# Reading an antibody interface on the protease Prp

The target is the ribosomal processing cysteine protease Prp from Leptonema illini: MIEISLRSDSEGRLTELQATGHAGLAVKGNDILCAAVSALLENLAAGLSEVVKAAEVRRDGDELRILIRPEAATELLCGTTLLTLKRLQSQHPDRIRITIQPELS

The starting binder is an antibody Fv, made of heavy chain (HC) and light chain (LC) variable domains: VH: EVQLVESGGGLVQPGGSLRLSCAASGFTFSRSTLHWVRQAPGKGLEWVASIDPKDGNTYYADSVKGRFTISADTSKNTAYLQMNSLRAEDTAVYYCARETRLAGFFPYVAYWGQGTLVTVSS VL: DIQMTQSPSSLSASVGDRVTITCRASQSNDDDFAWYQQKPGKAPKLLIYSASILISGVPSRFSGSRSGTDFTLTISSLQPEDFATYYCQQIDNGRLTFGQGTKVEIK

Backbone model:
């Protein structure tokens, strides 16, 4: 099970992404979905931290955590990544779980 | 933290008028669409009206067009529902709810007030 | 113009049962579709939005899916706390449309 957990601020801007279970590698030829998700997440992490320079990325084993300082550029990168992840989830609902914690009162 | 507080409900006779308020806090009021959703006793949820405070666009359910007017005062972070020509079938709990977009794309309505009761009877 | 047909209107099931609630939309984009739980005397609570994204704190036994214009809420193993009324909802250009509701009773 690939787990993607999101947090947002009161404006709906992403402030954190945490992912686990995506490190099952295509090197065995049996886990193309894990490879696709890993590529999307690494592209997002690099875009946020190295290009926009508005995120901190932590990796610990199978866990990826991105702490995001939201701005227009981070929102665009996050939006396009979430769109694609959601489409993958729709095709593989038993393999990908996406959860969101919006800011609540 | 996001809060929505409805007020202005009460008992009113058919043909009467009432103005509901939704005081909002904890978010940028001018960037969010606000909705009024009502629920008659023992019945389902019915959308009533919405306003985007950024551009002033308004939308109404057919059941209330011409009788209800939604408005917003961005200086007070408050939305209003002016209800005229009230009928018994308008009796309901009226909720204020906020539409937000996750990452600018995915709309959701997660933030609801507690509701205010409007009773229309003789 | 969007019409939402939610079924069933009510159901009774035992703890541990798999429960499925369906909404058919006349026109639909899954990015604009949500599921709510409502208990008596409370405001509706968002469970799932964008057809399949789960709100944090909602038990993983809840899931949403789409096939064409048919949207499904599934509870994989019904628990006593899941008795409530469930609503589907769609956003269409500033408007909301709700399904009629499904009352879930636990035997």
């Amino acid at each position: 099970m690939i787990e993607i957990s999101l947090r947002s601020d009161s404006e709906g801007r992403l402030t954190e992404l945490q992912a686990t279970g995506h490190a099952g590698l295509a090197v065995k030829g049996n886990d193309i979905l894990c490879a696709a998700v890993s590529a999307l997440l690494e592209n997002l992490a690099a875009g946020l931290s190295e290009v926009v320079k508005a995120a901190e990325v932590r990796r610990d084993g199978d866990e990826l955590r991105i702490l995001i300082r939201p701005e227009a550029a981070t929102e665009l990168l996050c939006g396009t990544t979430l769109l694609t992840l959601k489409r993958l989830q729709s095709q593989h609902p038993d393999r990908i779980r996406i959860t969101i914690q919006p800011e609540l009162s | 933290e996001v809060q929505l507080v409805e007020s202005g409900g009460g008992l009113v006779q058919p043909g009467g008028s009432l103005r509901l308020s939704c005081a909002a806090s904890g978010f940028t009021f001018s960037r969010s669409t606000l909705h009024w959703v009502r629920q008659a006793p023992g019945k389902g949820l019915e959308w009533v009206a919405s306003i985007d405070p950024k551009d002033g666009n308004t939308y109404y359910a057919d059941s209330v067009k011409g009788r209800f007017t939604i408005s917003a005062d961005t200086s007070k972070n408050t939305a209003y529902l002016q209800m005229n020509s009230l009928r018994a079938e308008d009796t309901a709990v009226y909720y204020c709810a906020r539409e937000t977009r996750l990452a600018g794309f995915f709309p959701y309505v997660a933030y609801w007030g507690q509701g205010t009761l409007v009773t229309v009877s003789s | 113009d969007i019409q939402m047909t939610q079924s069933p209107s009510s159901l009774s099931a035992s703890v541990g049962d798999r429960v499925t609630i369906t909404c058919r939309a006349s026109q639909s984009n899954d990015d604009d579709f949500a599921w709510y739980q409502q208990k008596p005397g409370k405001a509706p609570k968002l469970l799932i939005y964008s057809a399949s994204i789960l709100i944090s704190g909602v038990p993983s036994r809840f899931s949403g899916s789409r096939s064409g214009t048919d949207f499904t809420l599934t509870i994989s193993s019904l628990q006593p706390e899941d008795f409530a009324t469930y609503y589907c909802q769609q956003i269409d250009n500033g408007r909301l449309t709700f399904g009629q509701g499904t009352k879930v009773e636990i035997k």

Residues are numbered sequentially along each chain, not by an antibody scheme. Binder residues carry HC or LC, and those without a prefix belong to the target. Every structure and binding effect here is computed, and none is measured.

The site spans a helix bearing C78, G79, L82, L83, K86 and Q89, a strand from R97 to P102, the loop from S10 to L14, and the tail from E103 to S105. CDR-H3 lies across the helix and the loop, while CDR-L2 pairs its backbone with the strand. Each mutant is compared with the baseline, the best design so far.

## HC F106N, LC Y49R and LC L54F

HC F106 rests on L82, L83 and K86, and LC Y49 on I100. LC L54 touches T99 and makes backbone hydrogen bonds with I98 and I100. Would you expect these replacements to improve, impair or maintain binding?

They likely impair it. HC N106 only grazes K86, the pose shifts, and HC A103 loses G12, L14 and C78. LC R49 still meets I100, and LC F54 keeps the backbone pairing while leaning on R97. A small polar amide is probably a poor cover for the helix's leucines, though the three effects cannot be separated.

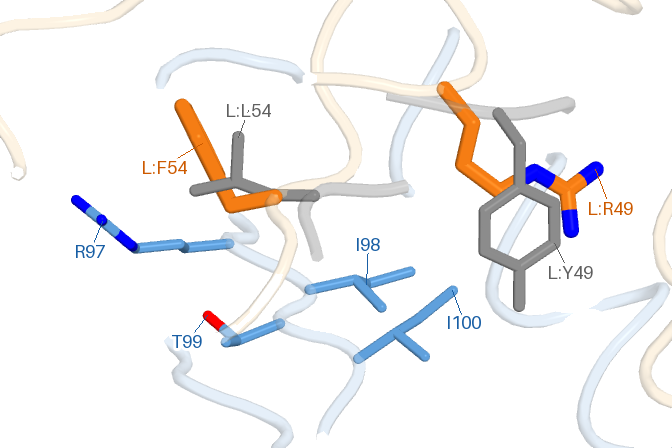
LC L54F and LC Y49R beside R97, I98, T99 and I100, with old side chains gray, new ones orange and target residues blue. Each close-up shows one of several predicted models, with close polar atoms joined by dashes; the text counts only contacts that most of the models share.

## HC T100K and LC D31W

HC T100 brushes S10, E11 and G12, and LC D31 forms a salt bridge with K86. If we swap in lysine and tryptophan, does the binder hold on any differently?

Yes, its predicted hold is far weaker. HC K100 gains a salt bridge with E103, but LC W31 trades the one with K86 for contact with L83. HC G26 and HC T28 also lose their backbone bonds to S10 and E11. The new charge pair apparently cannot repay these losses.

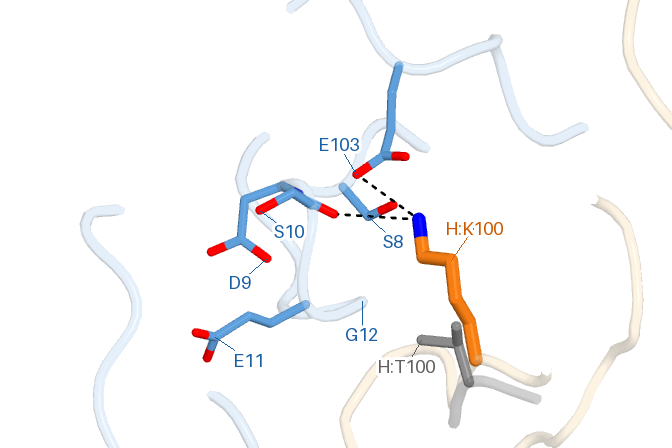
HC T100K with S8 through G12 and E103.

## HC R31I, HC F106L and LC I55L

HC R31 grazes E11, HC F106 covers L82, L83 and K86, and LC I55 sits against P102. Is binding gained or reduced?

Reduced, by prediction. HC I31 remains marginal, HC L106 no longer reaches L83, and LC L55 only skims I100 and P102. Both leucines preserve nonpolar character, so the result suggests that size and shape matter too.

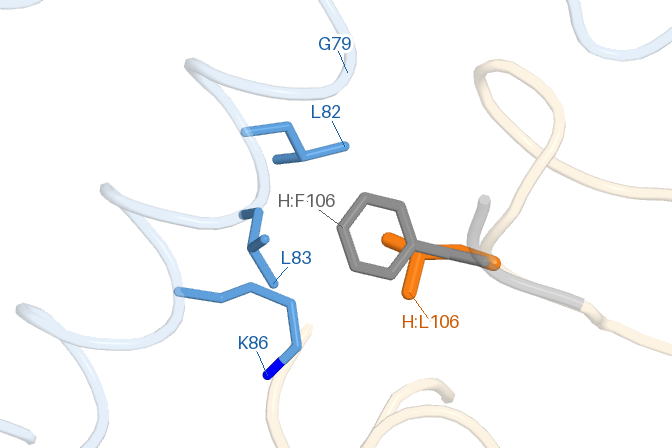
HC F106L with G79, L82, L83 and K86.

## HC T100S, LC S50R and LC I53T

HC T100 lies lightly on the S10 loop, LC S50 hydrogen-bonds to K86, and LC I53 packs against I98 and I100. What is your estimate: better binding, worse, or the same?

Likely much worse. HC S100 hardly touches E103, and LC T53 keeps I98 but loses I100. LC R50 retains the bond to K86 while placing a positive charge beside it, and the LC D31 salt bridge disappears. Charge repulsion and thinner nonpolar packing are both plausible causes.

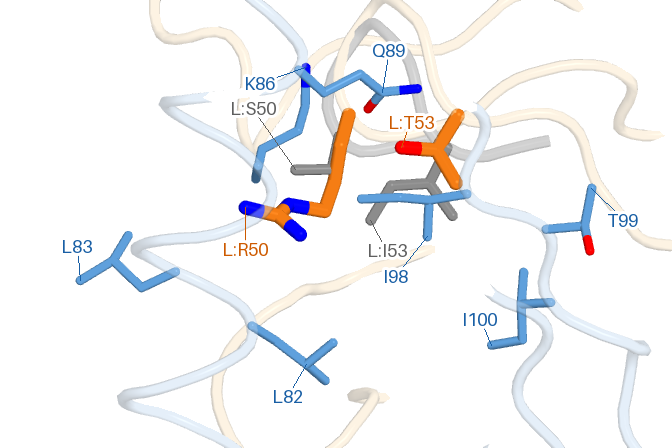
LC I53T and LC S50R with L82, L83, K86, Q89 and I98 through I100.

## HC G104K, LC D30Y and LC L54H

HC G104 just reaches E75, LC D30 has no lasting target contact, and LC L54 pairs with the strand. Does this mutant grip the target any differently?

Not really; the prediction is about the same, and the baseline stays. HC K104 lies against E75 without a salt bridge, and LC Y30 makes no stable contact. LC H54 touches R97 and T99 and keeps the bonds to I98 and I100. Those bonds use the main chain, which may explain the tolerance.

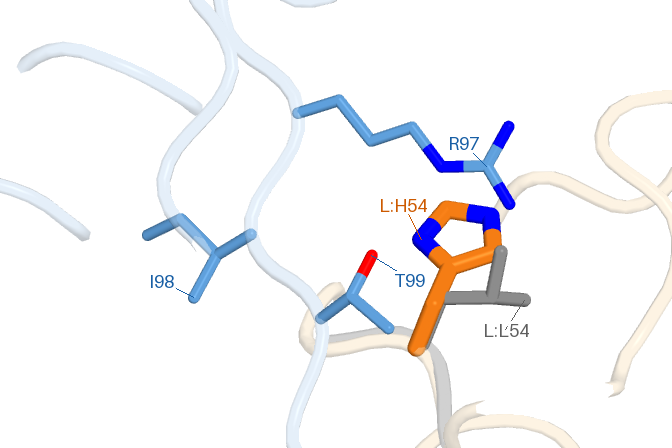
LC L54H with R97, I98 and T99.

## HC L102G and LC I55G

HC L102 nestles among L14, L82 and I100, and LC I55 touches P102. Do two glycines gain or reduce binding?

They reduce predicted binding sharply. HC G102 only brushes the target, and LC G55 loses contact. The pose shifts, breaking hydrogen bonds to S10. HC L102 links the loop, helix and strand, so removing it plausibly leaves a central gap, and glycine's flexibility may add to the cost.

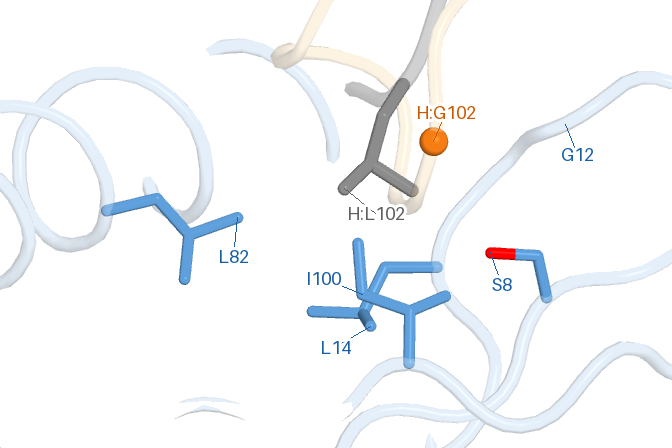
HC L102G with S8, G12, L14, L82 and I100.

## HC Y108F and HC A110Y

HC Y108 rests on P102, while HC A110 has no consistent contact. Should we expect these replacements to improve, impair or maintain binding?

They likely improve it, and this mutant becomes the baseline. HC F108 and HC Y110 both pack against P102. New hydrogen bonds join HC E1 to E103 and HC T100 to E11, although a few contacts elsewhere lapse. Aromatic faces suit proline rings, so fuller coverage of P102 is a reasonable explanation.

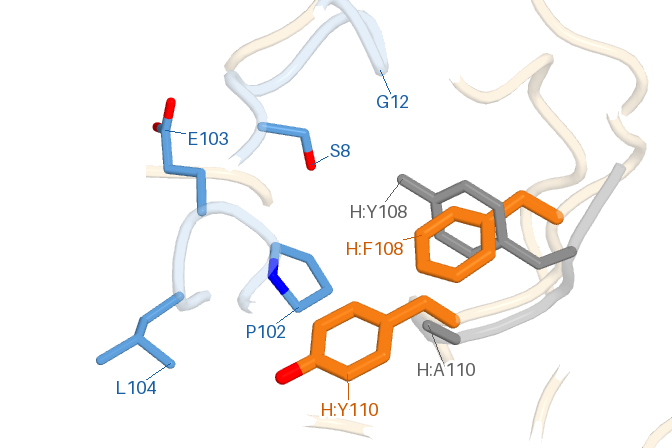
HC Y108F and HC A110Y with S8, G12, P102, E103 and L104.

## HC R31S, HC F108Y and LC S52T

HC R31 grazes E11, HC F108 lies on P102, and LC S52 hydrogen-bonds to Q89. With these swaps, does the hold change?

Not appreciably in the model, so none is kept. HC S31 bonds to E11, and LC T52 to both K86 and Q89. HC Y108 touches P102 only lightly, and the recently gained HC E1 and HC T100 bonds go. Gains and losses may cancel. Since tyrosine returns at HC 108 without an evident penalty, HC Y110 may be the more important half of the previous pair.

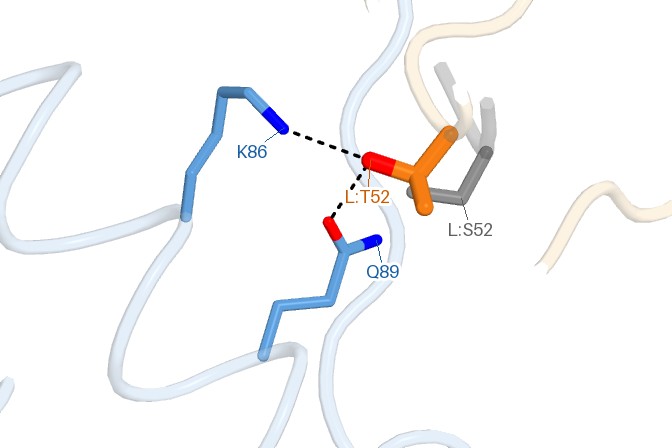
LC S52T with K86 and Q89.

## HC A103H and LC S56Q

HC A103 touches L14 and shares a backbone bond with G12. LC S56 pairs with I100 and hydrogen-bonds to Q101. Is binding gained or lost here?

Some is lost, the prediction says. HC H103 keeps the G12 bond and adds R13, C78 and G79, but neighboring HC L102 loses L14. LC Q56 stays paired with I100 and drops the bond to Q101. Histidine may be too bulky or polar for this spot, despite touching more of it.

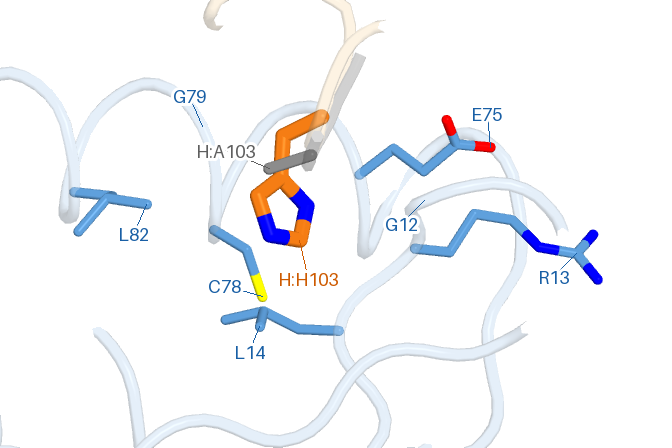
HC A103H with G12, R13, L14, E75, C78, G79 and L82.

## HC R98L and LC L54V

HC R98 hydrogen-bonds to the backbone of S10, and LC L54 to those of I98 and I100. Would you estimate that binding rises, falls or holds?

It likely holds, and the baseline stands. HC L98 leaves the target, and several hydrogen bonds to S10 and E11 give way to packing by HC F27 and HC T100. LC V54 preserves the strand pairing. This edge of the site seems able to exchange one kind of contact for another.

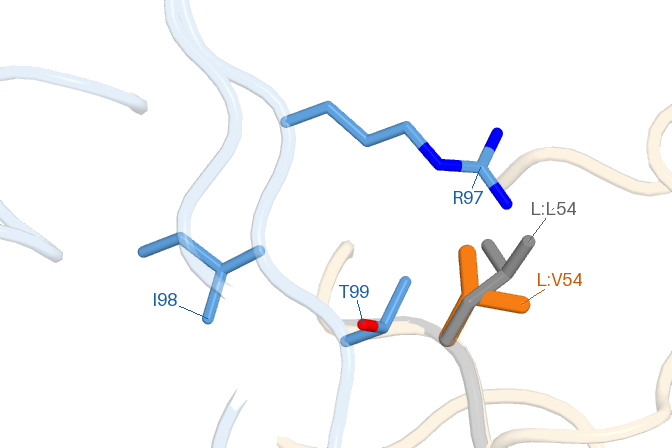
LC L54V with R97, I98 and T99.

## HC A103P, LC N29I and LC D92S

HC A103 meets G12 and L14, while neither LC N29 nor LC D92 has a steady partner on the target. If we swap all three, does the binder hold on differently?

Yes, it is predicted to hold better, and all three enter the baseline. Proline has no backbone NH, and the G12 bond goes, but HC P103 fits against L14, C78, G79 and L82. HC L102 adds S8 and R13. A compact nonpolar ring may fill the space and stiffen CDR-H3. The LC replacements still make no lasting contact, but indirect contributions cannot be excluded.

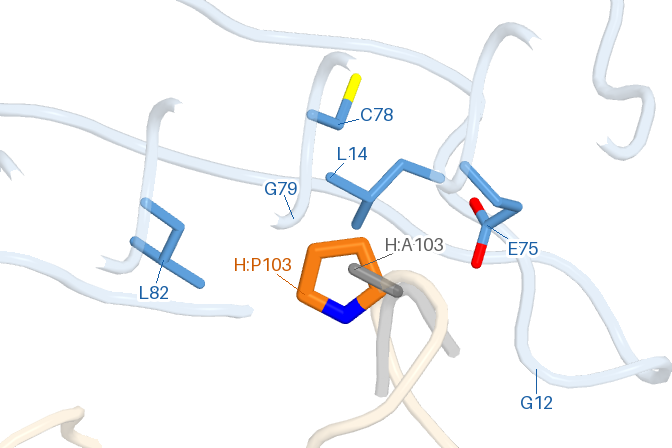
HC A103P with G12, L14, E75, C78, G79 and L82.

## HC Y110L, LC Y49W and LC S56D

HC Y110 covers P102, LC Y49 touches I100, and LC S56 pairs with I100 beside Q101. Does this mutant gain binding or give it up?

It gives up a great deal of predicted binding. Yet each new residue keeps its predecessor's partners, so the direct contacts do not explain the drop. Elsewhere, HC V2, HC T28 and HC L102 lose contacts along the S10 loop, hinting at a subtly altered fit.

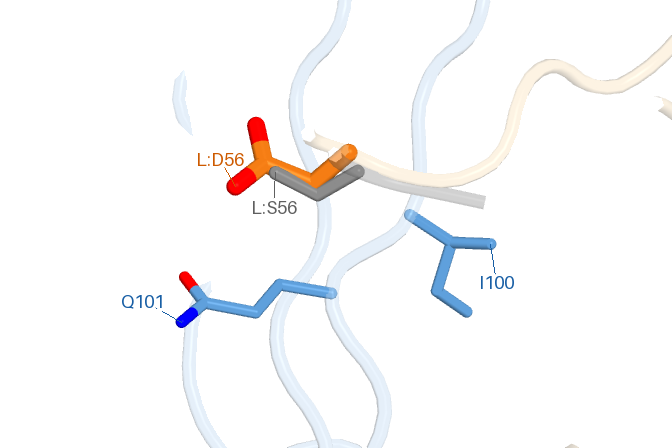
LC S56D with I100 and Q101.

## HC P103N and LC I53D

HC P103 packs between L14 and the helix, and LC I53 now touches L82, K86, I98, T99 and I100. Do you expect these replacements to improve, impair or maintain binding?

They likely impair it. HC N103 hydrogen-bonds to the backbones of G12, L14 and E75. LC D53 gains a salt bridge with K86 and a bond to Q89, but loses L82, T99 and I100. Polar groups must shed water to bind, so the new bonds may be worth less than the packing they displace.

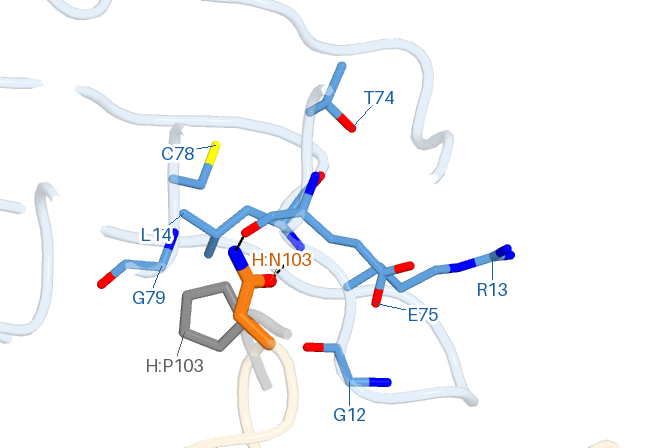
HC P103N with G12, R13, L14, T74, E75, C78 and G79.

## HC G26D and LC I53D

HC G26 bonds through its backbone to S10, and LC I53 spans helix and strand. With aspartate at both, is the hold any different?

Yes, the modelled hold is far weaker. HC D26 keeps the S10 bond, while LC D53 is left with only a salt bridge to K86. HC L102 loses S8, G12 and R13. Both mutants carrying LC D53 fall behind, which points to a nonpolar preference there, though neither tests it alone.

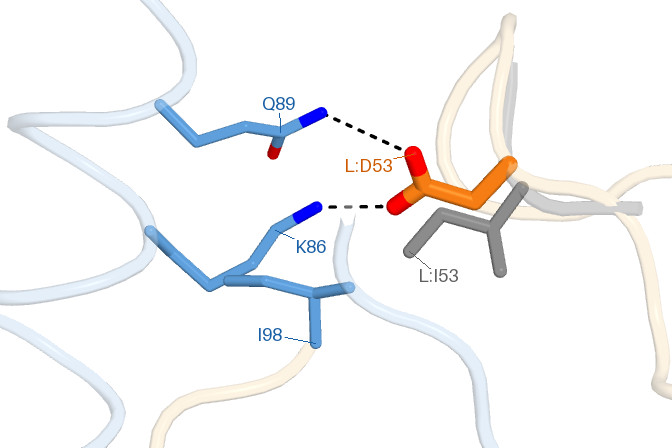
LC I53D with K86, Q89 and I98, with the old binder laid onto the new pose.

## HC Y111I and LC S52R

HC Y111 lies against E103 and S105 and hydrogen-bonds to the E103 backbone. LC S52 bonds to Q89. Is binding gained or reduced?

Greatly reduced, by prediction. HC I111 barely reaches E103, and LC R52 leans on Q89 and S90 without the hydrogen bond. HC L102 again loses S8, G12 and R13. A new salt bridge from HC R98 to E103 apparently cannot make up for these losses.

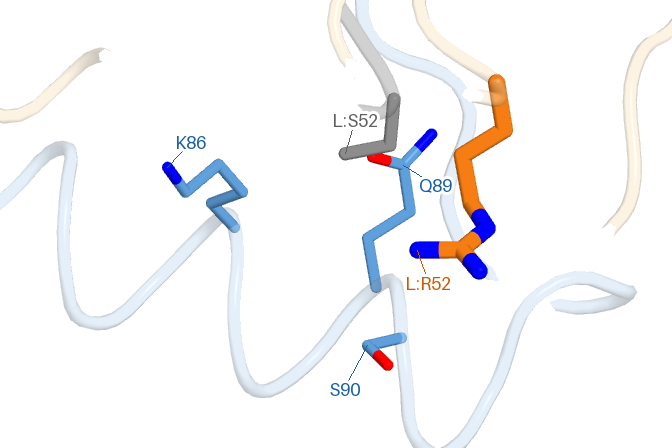
LC S52R with K86, Q89 and S90.

## The resulting design

The best design carries HC A103P, HC Y108F, HC A110Y, LC N29I and LC D92S. It is predicted to bind far better than the start, with a confidently modelled interface.

Its sequence is: VH: EVQLVESGGGLVQPGGSLRLSCAASGFTFSRSTLHWVRQAPGKGLEWVASIDPKDGNTYYADSVKGRFTISADTSKNTAYLQMNSLRAEDTAVYYCARETRLPGFFPFVYYWGQGTLVTVSS VL: DIQMTQSPSSLSASVGDRVTITCRASQSIDDDFAWYQQKPGKAPKLLIYSASILISGVPSRFSGSRSGTDFTLTISSLQPEDFATYYCQQISNGRLTFGQGTKVEIK

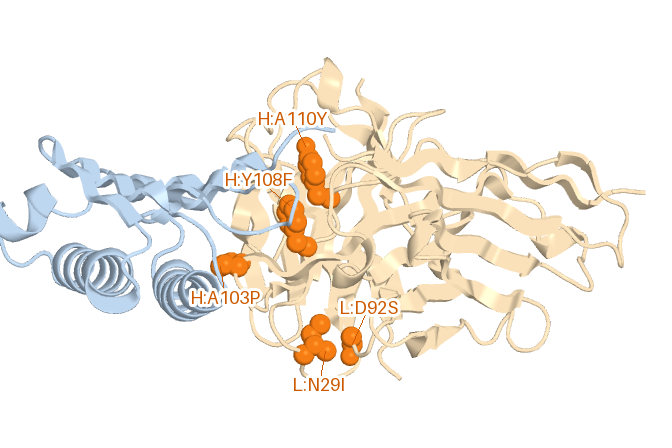
The whole final complex, with the target pale blue, the binder pale orange and the side chains that differ from the start as orange spheres.

## What the target wants from a binder

Because the replacements come in groups, each preference is an inference. The predictions favor a close-fitting nonpolar center: leucine at HC 102 between L14 and I100, proline at HC 103 against the helix, phenylalanine at HC 106 over L82 and L83, and isoleucine at LC 53 between helix and strand. Around P102 they favor aromatic rings at HC 108 and HC 110 and isoleucine at LC 55, with HC Y111 holding the tail.

At the rim, they favor LC D31 opposite K86 and small hydroxyl side chains at LC 50 and LC 52. The backbones of LC 54 and LC 56 should stay paired with the strand, although the side chain at LC 54 can vary.

The predictions disfavor shrinking the central side chains, making them polar, or putting arginine beside K86 and Q89. On this surface, an extra salt bridge or hydrogen bond is not expected to repay the loss of well-fitted packing.